# A nanobody against a Eubacteriales DUF3006 domain-containing protein

Target sequence: MIVVVDRFEGKFAVIEFPDRTTKDVPLDNLPSSLKPGDCLLFDDGKYSVAPEETEKRKAIIRDMMKSMWSDK

Starting nanobody (VHH): QVQLQESGGGLVQAGESLRLSCAASGGVSSNYLMGWFRQAPGKEREFVASIYSLWDLTYAMDFVKGRFTISRDNSKNTLYLQMNSLKPEDTAVYYCAAKYINVIYLQPSPPAYWGQGTQVTVSS

The predicted pose of the binder on its target:
Amino acid sequence: MIVVVDRFEGKFAVIEFPDRTTKDVPLDNLPSSLKPGDCLLFDDGKYSVAPEETEKRKAIIRDMMKSMWSDK
Amino acid sequence: QVQLQESGGGLVQAGESLRLSCAASGGVSSNYLMGWFRQAPGKEREFVASIYSLWDLTYAMDFVKGRFTISRDNSKNTLYLQMNSLKPEDTAVYYCAAKYINVIYLQPSPPAYWGQGTQVTVSS
């Protein structure tokens, strides 16, 4: 599944899951050089970088910043 | 429950500046799209600018580009609109809005939340 880095707190990253819940994940369990907004693949208890998923979502939101206010 | 409170409106002369603030409460986070709208008397409400602070994305309409700057202070959970070089045609009630974006699915989200508005009046 795809998850997203929300922020960093000490030795942990706060990870947001598809259901809007968050989990504090130790940095030792994460890829290096993460920043807020990075997408990760979470599979079989492991996190890996997903830069294509990050850029895809960024581009979609950029294109819709005027139109996303509609309720469709 | 998300609540939005605008402030900083008032009466100014053409060419002057104002900074509008919108205090957000009730669980607004960096994955909310936030924006400013305005409505002049007898006109439809129109989009002005928006910001998505998770990725530092901003967008502003051409009629305000170069004059208005949208920004957000996540530590204060406050949205700003810096309005420079104001013109009489900028006279309107300005509304803050916030809309949740599910970054992972990009699925339809709940309706936007709106503030009550703040009056900006620009005299010539």

The site spanned two surfaces of the target. A helix presented Ile61, Met65, Met68 and Trp69 among basic side chains. A hydrophobic strand patch (Ile2, Val3, Val4, Phe17) was bordered by Asp6, Glu16 and loops carrying Pro18 and Gly37.

All structures and binding effects here were computed, and none was tested experimentally. Each step mutated the template, meaning the best design so far. Numbering is sequential along each chain and follows no antibody scheme.

## The loops at Pro18 and Gly37

Step 1. L54Q+A112K was expected to weaken the complex with the target. In CDR2, Gln54 kept the leucine's contact with target Gly37 and added Pro36, but neighboring binder Trp55 lost its hydrogen bond to the Gly37 backbone. In CDR3, Lys112 gave up the alanine's packing against target Trp69. Either polar replacement may have been responsible.

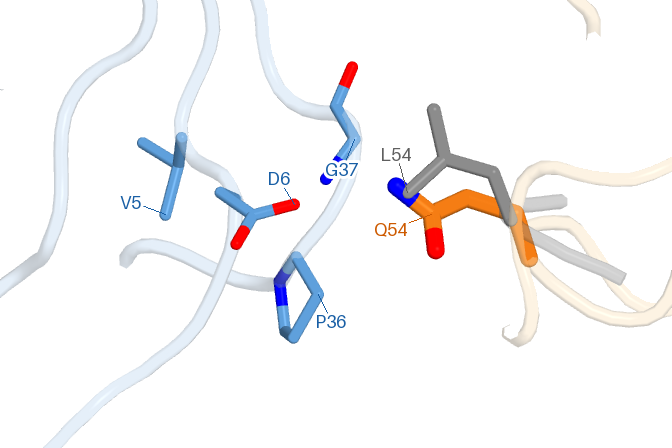
L54Q near target Pro36 and Gly37, with the old side chain gray, the new one orange and target residues blue. Only one of the repeated predictions is pictured each time, with dashes for its possible hydrogen bonds; the discussion ignores those that don't recur across predictions.

Step 2. In the Y52W+Y105F variant, predicted recognition of the target was poorer. The larger Trp52 in CDR2 reached target Met65 as well as Ile61, and Phe105 in CDR3 rested on target Pro18 as the tyrosine had. Contacts elsewhere came and went, offering no clear explanation.

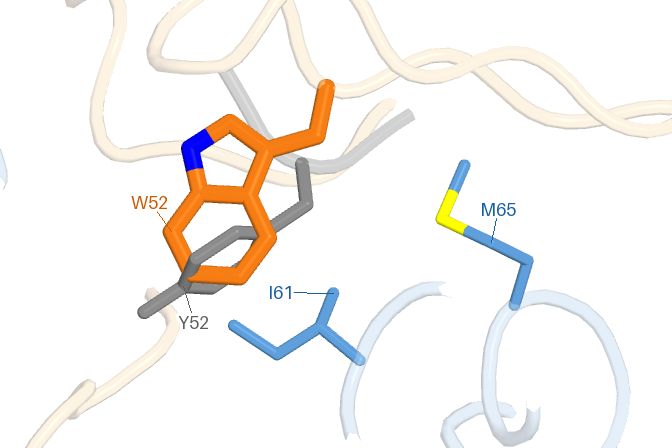
Y52W beside target Ile61 and Met65.

Step 3. Against the target, the L54Q+I104M form was predicted to perform worse than the template. Binder Ile104 in CDR3 had covered the strand patch and Pro18, with its backbone hydrogen-bonded to target Arg57. Methionine kept only Pro18, suggesting that an unbranched chain fitted poorly. Binder Gln54 again coincided with loss of the bond from Trp55 to target Gly37.

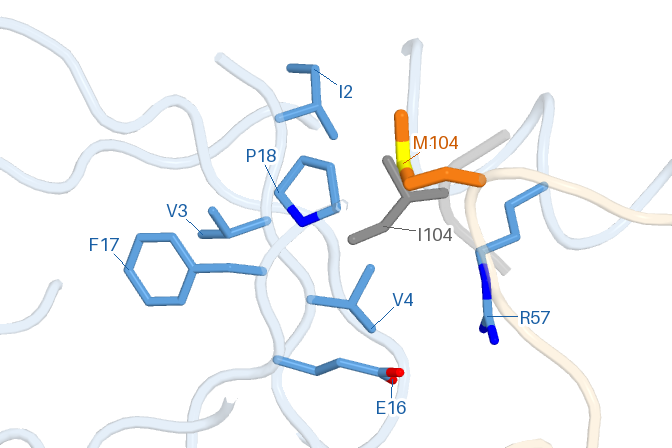
I104M with target Ile2, Val3, Val4, Phe17 and Pro18.

## The helix face and the strand patch

Step 4. L33V+T58I+P111E was expected to leave the complex about as stable, and the template was kept. In CDR1, the smaller Val33 still touched target Met65, Met68 and Trp69. Binder positions 58 and 111 had only grazed the target, which may explain their tolerance.

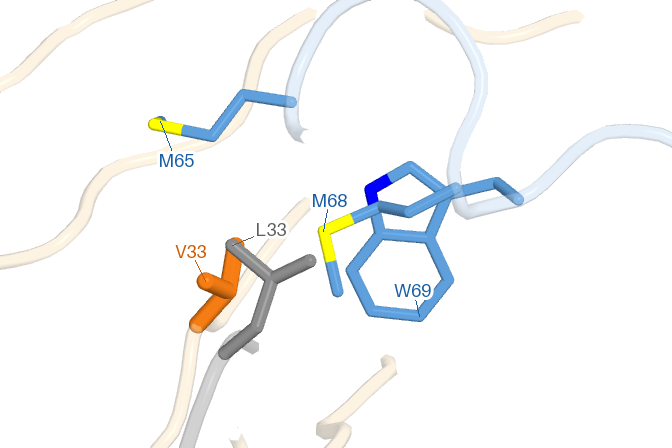
L33V among target Met65, Met68 and Trp69.

Step 5. In the L33D+I104A variant, modeled recognition was poorer. Binder Asp33 kept the leucine's three partners and hydrogen-bonded to target Trp69, but placed a charge in nonpolar surroundings. Binder Ala104 retained target Pro18 and the backbone bond to Arg57 while losing the strand patch. Both the charge and the lost packing were plausible costs.

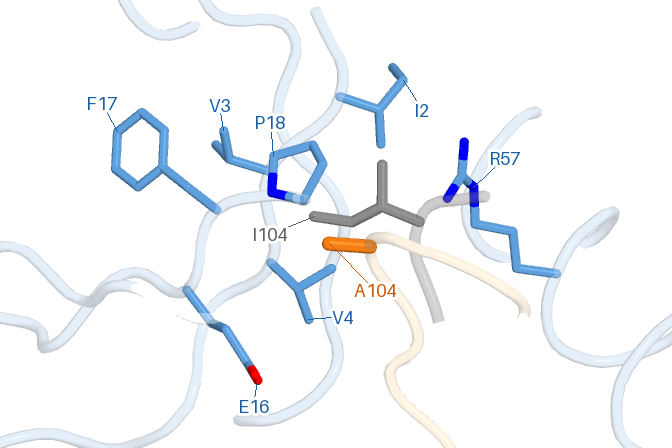
I104A with the target strand patch, Pro18 and Arg57.

Step 6. The Y59S+K99R+I104R form performed worse than the template in the predictions. On the binder, Ser59 lost the tyrosine's contact with target Lys66, and Arg99 lost the lysine's contact with target Met68. Arg104 merely brushed the patch that isoleucine had covered, as might be expected of a long, charged side chain on a hydrophobic surface.

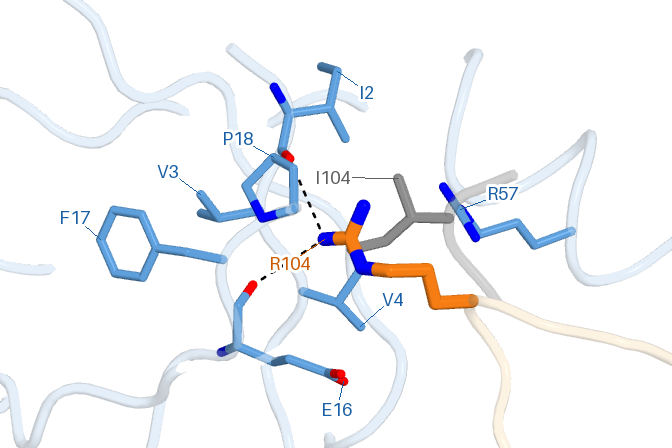
I104R near target Val4, Glu16, Phe17, Pro18 and Arg57.

Step 7. I51W+L57W was expected to leave binding roughly unchanged and was not carried forward. In CDR2, position 51 hardly met the target with either side chain. Binder Trp57 kept the leucine's contacts with target Lys58, Arg62 and Met65 but lost Ile61. The extra bulk appeared to be accommodated without benefit.

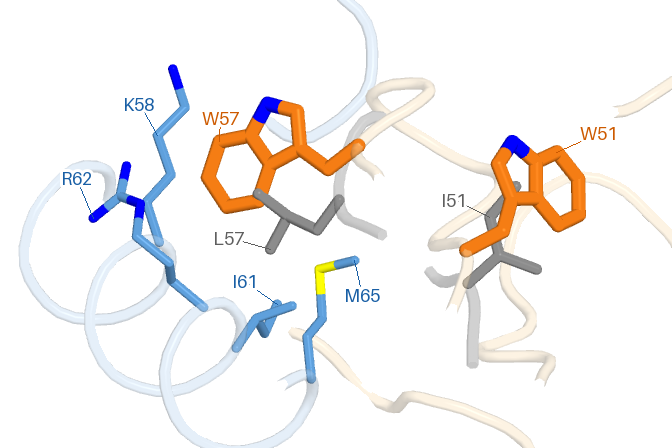
L57W and I51W with target Lys58, Ile61, Arg62 and Met65.

## The acidic edge and the surface between Gly37 and Ile61

Step 8. In the N31R+W55Y+I104L variant, predicted recognition was far better, and it became the template. In CDR1, Asn31 had offered a hydrogen bond to target Glu16, whereas the longer, positive Arg31 formed salt bridges with both Asp6 and Glu16. Binder Tyr55 preserved the bond to the target Gly37 backbone and the packing on Gly37, Lys58 and Ile61, though not Arg57. Binder Leu104 still covered the strand patch, without the backbone bond to target Arg57. The charge pairing was the likeliest source of the gain, but no variant isolated it.

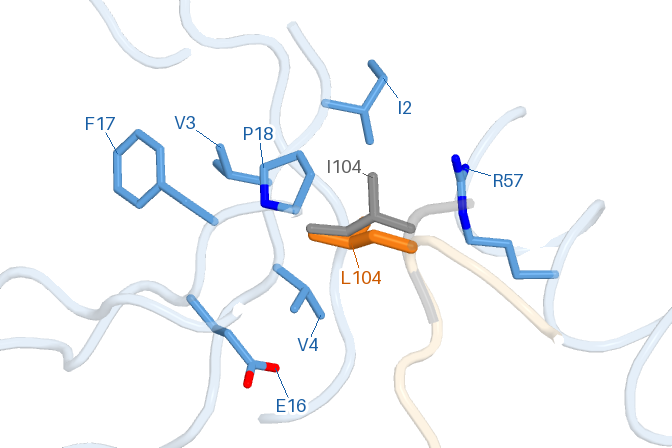
I104L with target Ile2, Val3, Val4, Phe17 and Pro18.

Step 9. Against the target, the Y55T+Q107V+P108F form was predicted to perform far worse than the new template. The model could not place the binder reliably, so no new contacts could be read. Threonine removed the ring that had spanned target Gly37 and the helix, while phenylalanine replaced a rigid CDR3 proline that had lain against target Met64 and Met68. Either could have unsettled the interface; binder Gln107 had been only marginally involved.

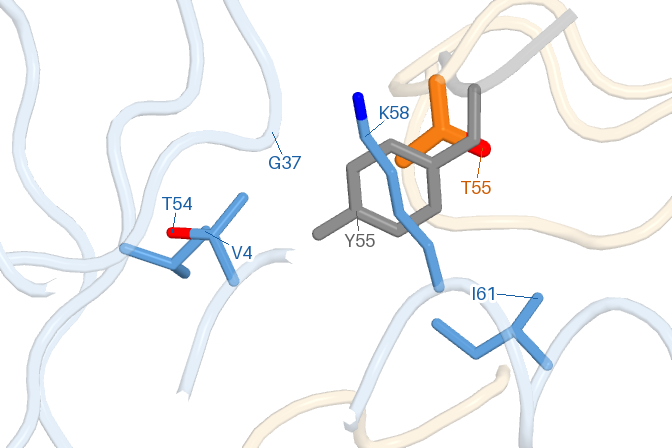
Y55T with target Gly37, Lys58 and Ile61.

Step 10. R31S+Y55F+L104I was expected to weaken the complex. Binder Ser31 reduced the salt bridges to a hydrogen bond with target Glu16. Binder Phe55 kept its packing but, lacking a hydroxyl, lost the bond to target Gly37. Isoleucine at 104 covered the same patch as leucine, so the lost polar contacts seemed the more probable cause.

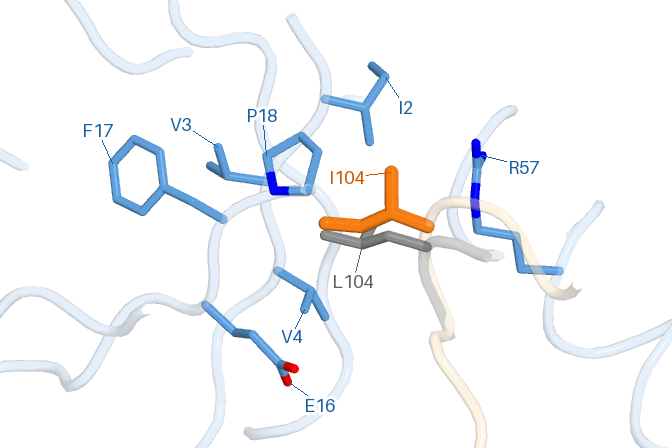
L104I with the target strand patch, Pro18 and Arg57.

## The helix and the C-terminal tail

Step 11. In the S50T+K99R variant, computed recognition was poorer. In CDR2, Thr50 exchanged the serine's hydrogen bond to the target Met65 backbone for one to Trp69. In CDR3, Arg99 added bonds to the target Trp69 and Ser70 backbone and a salt bridge with Asp71. However, binder Asn102, Val103 and Leu106 lost their respective contacts with target Pro18, Val4 and Met68, which perhaps outweighed the local gains.

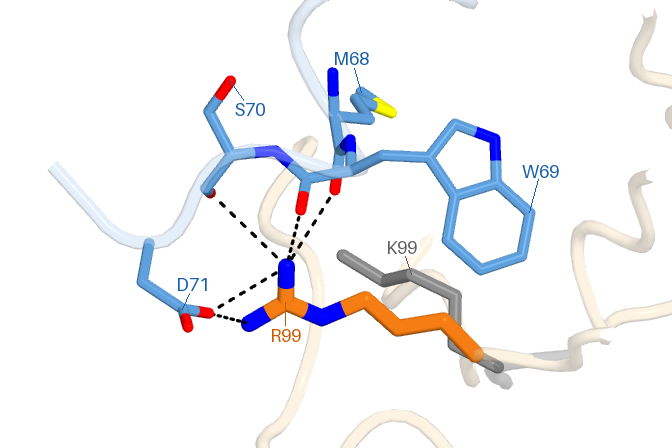
K99R beside target Met68, Trp69, Ser70 and Asp71.

Step 12. The L57A+P110T form was predicted to perform far worse than the template. Binder Leu57 had lain across target Ile61, Arg62 and Met65, and alanine reached only Met65. In CDR3, Thr110 lost the proline's contact with target Asp71. Given the earlier tolerance of tryptophan, binder position 57 probably needed a large hydrophobic side chain, although losing the proline may also have mattered.

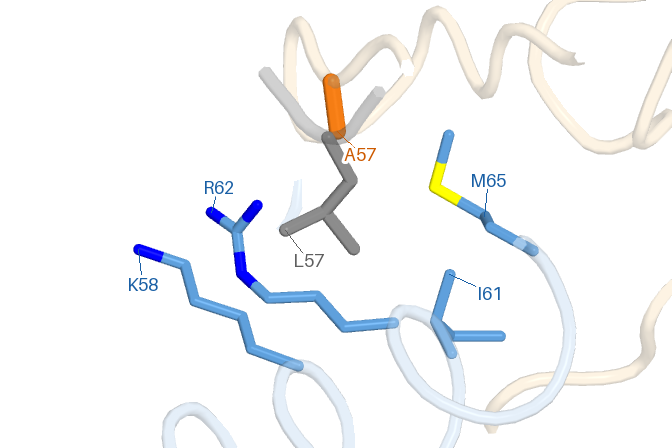
L57A with target Lys58, Ile61, Arg62 and Met65.

## The Glu16 to Arg20 segment

Step 13. I51L+Y100T+P110Q was expected to weaken the complex. In CDR3, Tyr100 had hydrogen-bonded to target Glu16 and leaned against Arg20, and the short threonine did neither. Binder Gln110 lost target Asp71, while position 51 stayed peripheral. The two CDR3 mutations were therefore the likelier causes.

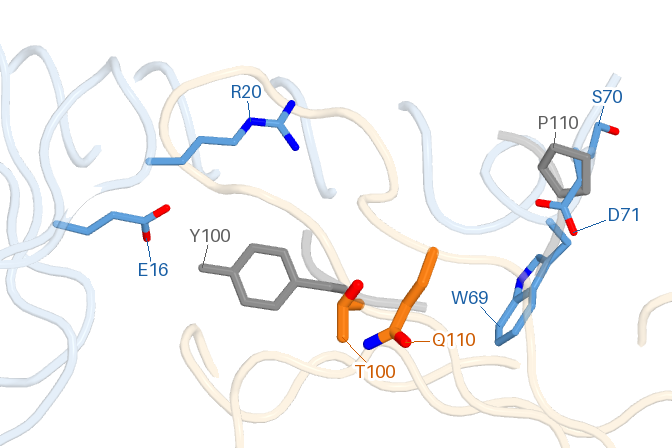
Y100T and P110Q with target Glu16, Arg20 and Asp71.

Step 14. In the Y55S+Y100Q+N102Y variant, predicted recognition was far poorer. Neither Ser55 nor Gln100 of the binder held a lasting contact, so the packing and hydrogen bonds of both tyrosines were gone. Binder Tyr102 settled against target Glu16 and Arg20 but gave up the asparagine's bond to the Pro18 backbone. The new ring apparently could not compensate.

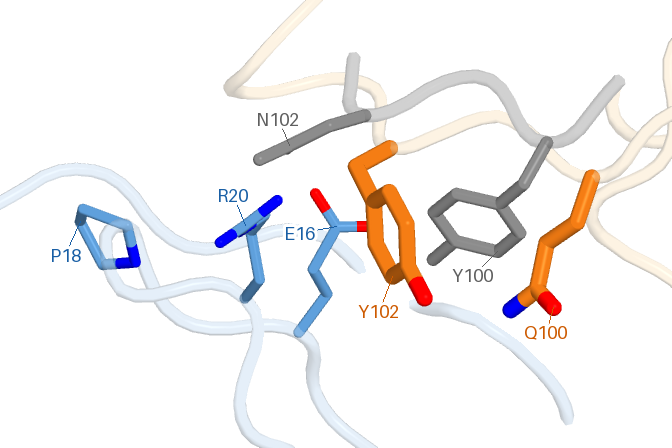
N102Y and Y100Q near target Glu16, Pro18 and Arg20.

## The Trp69 surroundings and the flanking loops

Step 15. Against the target, the L33M+S50M form was modeled as worse than the template. Binder Met33 touched the same helix residues as leucine. Binder Met50 packed against target Met65 and Trp69 but lost the serine's hydrogen bond, and framework Phe47 and Met61 both lost target Lys66. Two long side chains may have crowded this part of the helix.

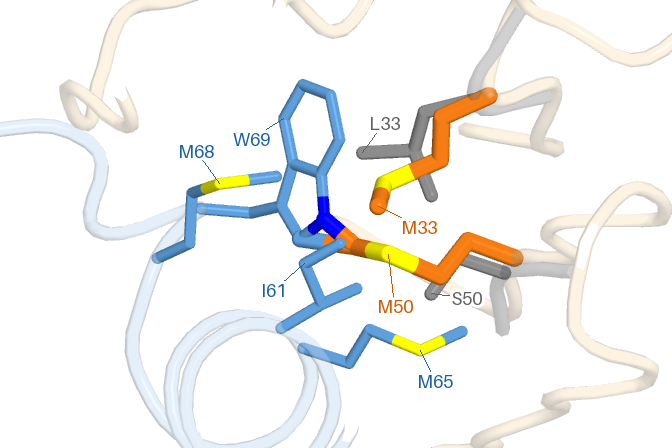
L33M and S50M with target Met65, Met68 and Trp69.

Step 16. L54F+Y105R was expected to strengthen the complex, and both mutations entered the template. Binder Phe54 kept target Pro36 and Gly37 and extended its nonpolar contact to Val4. Binder Tyr105 had made no stable contact in the preceding template, whereas Arg105 lay against target Pro18 and hydrogen-bonded to its backbone. Either or both could have helped.

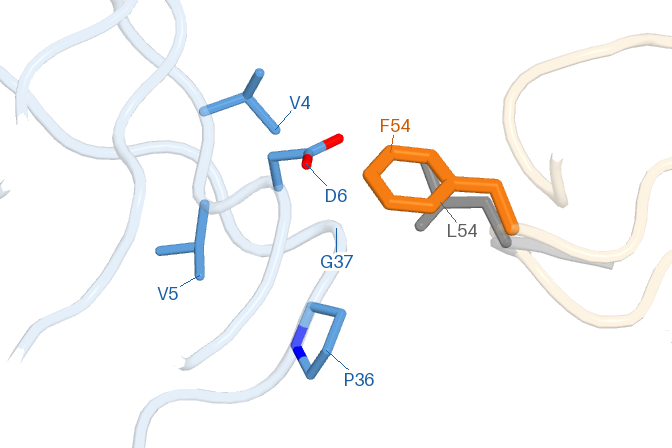
L54F beside target Val4, Pro36 and Gly37.

Step 17. In the S50T+K99R variant of this template, predicted recognition was better, and the pair was kept. Binder Thr50 again traded the bond to target Met65 for one to Trp69 and packed against both. Binder Lys99 had only touched target Met68, while Arg99 bonded to the backbone of Met68, Trp69 and Ser70, rested on Trp69 and paired with Asp71. Arginine's several hydrogen-bond donors suit such a run of carbonyls.

The same pair had made the same contacts in step 11 and fared worse, and the two templates differed only by L54F+Y105R. This time binder Asn102 and Val103 kept their hold on target Pro18 and Val4. Phe54 or Arg105 may have steadied that side of the interface.

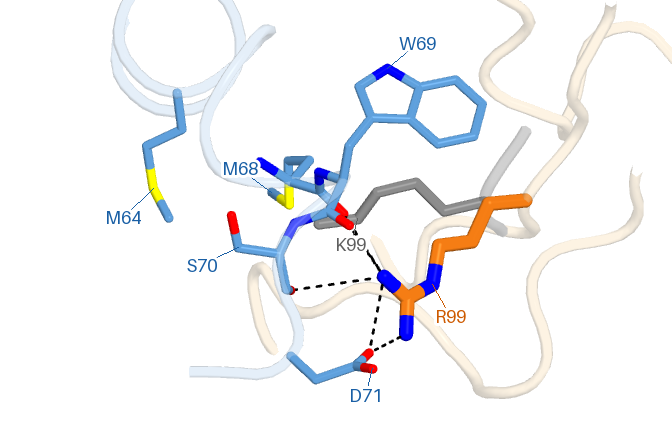
K99R with target Met64, Met68, Trp69, Ser70 and Asp71.

## The whole interface

The best design came from step 17 and carried N31R+S50T+L54F+W55Y+K99R+I104L+Y105R. It was predicted to bind far better than the starting nanobody, with a confidently modeled interface.

Final sequence: QVQLQESGGGLVQAGESLRLSCAASGGVSSRYLMGWFRQAPGKEREFVATIYSFYDLTYAMDFVKGRFTISRDNSKNTLYLQMNSLKPEDTAVYYCAARYINVLRLQPSPPAYWGQGTQVTVSS

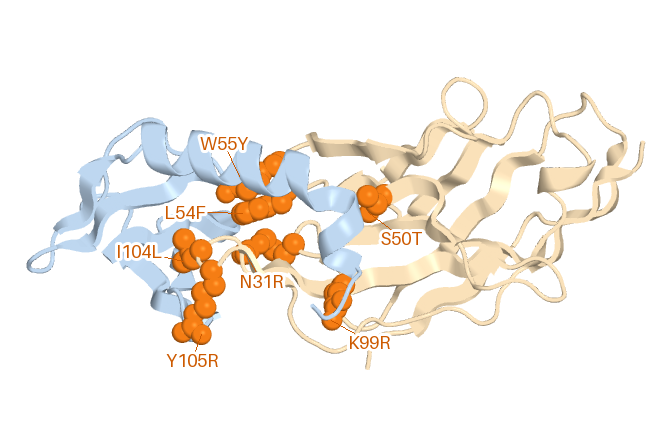
The final complex, with the target pale blue, the binder pale orange and side chains that differ from the start as orange spheres.

Overall, the predictions favored hydrophobic cover on both target surfaces. The strand patch suited a branched leucine or isoleucine at binder position 104. The helix suited leucine or valine at binder position 33 and a large nonpolar residue at 57, supported by Tyr52, Tyr59 and framework Phe37 and Phe47.

Around this core, they favored binder Arg31 facing target Asp6 and Glu16, and aromatic hydrogen-bond donors at binder positions 55 and 100. Phe54 and Arg105 were favored as a pair at the target loops, and Thr50 with Arg99 near the target's tail was favored only once that pair was present.

The choices to avoid, all inferred from combined mutations, were small, unbranched or charged residues at binder position 104, small residues at 55 or 57, glutamine at 54, aspartate at 33, methionines at both 33 and 50, and removal of Tyr100, Pro108 or Pro110.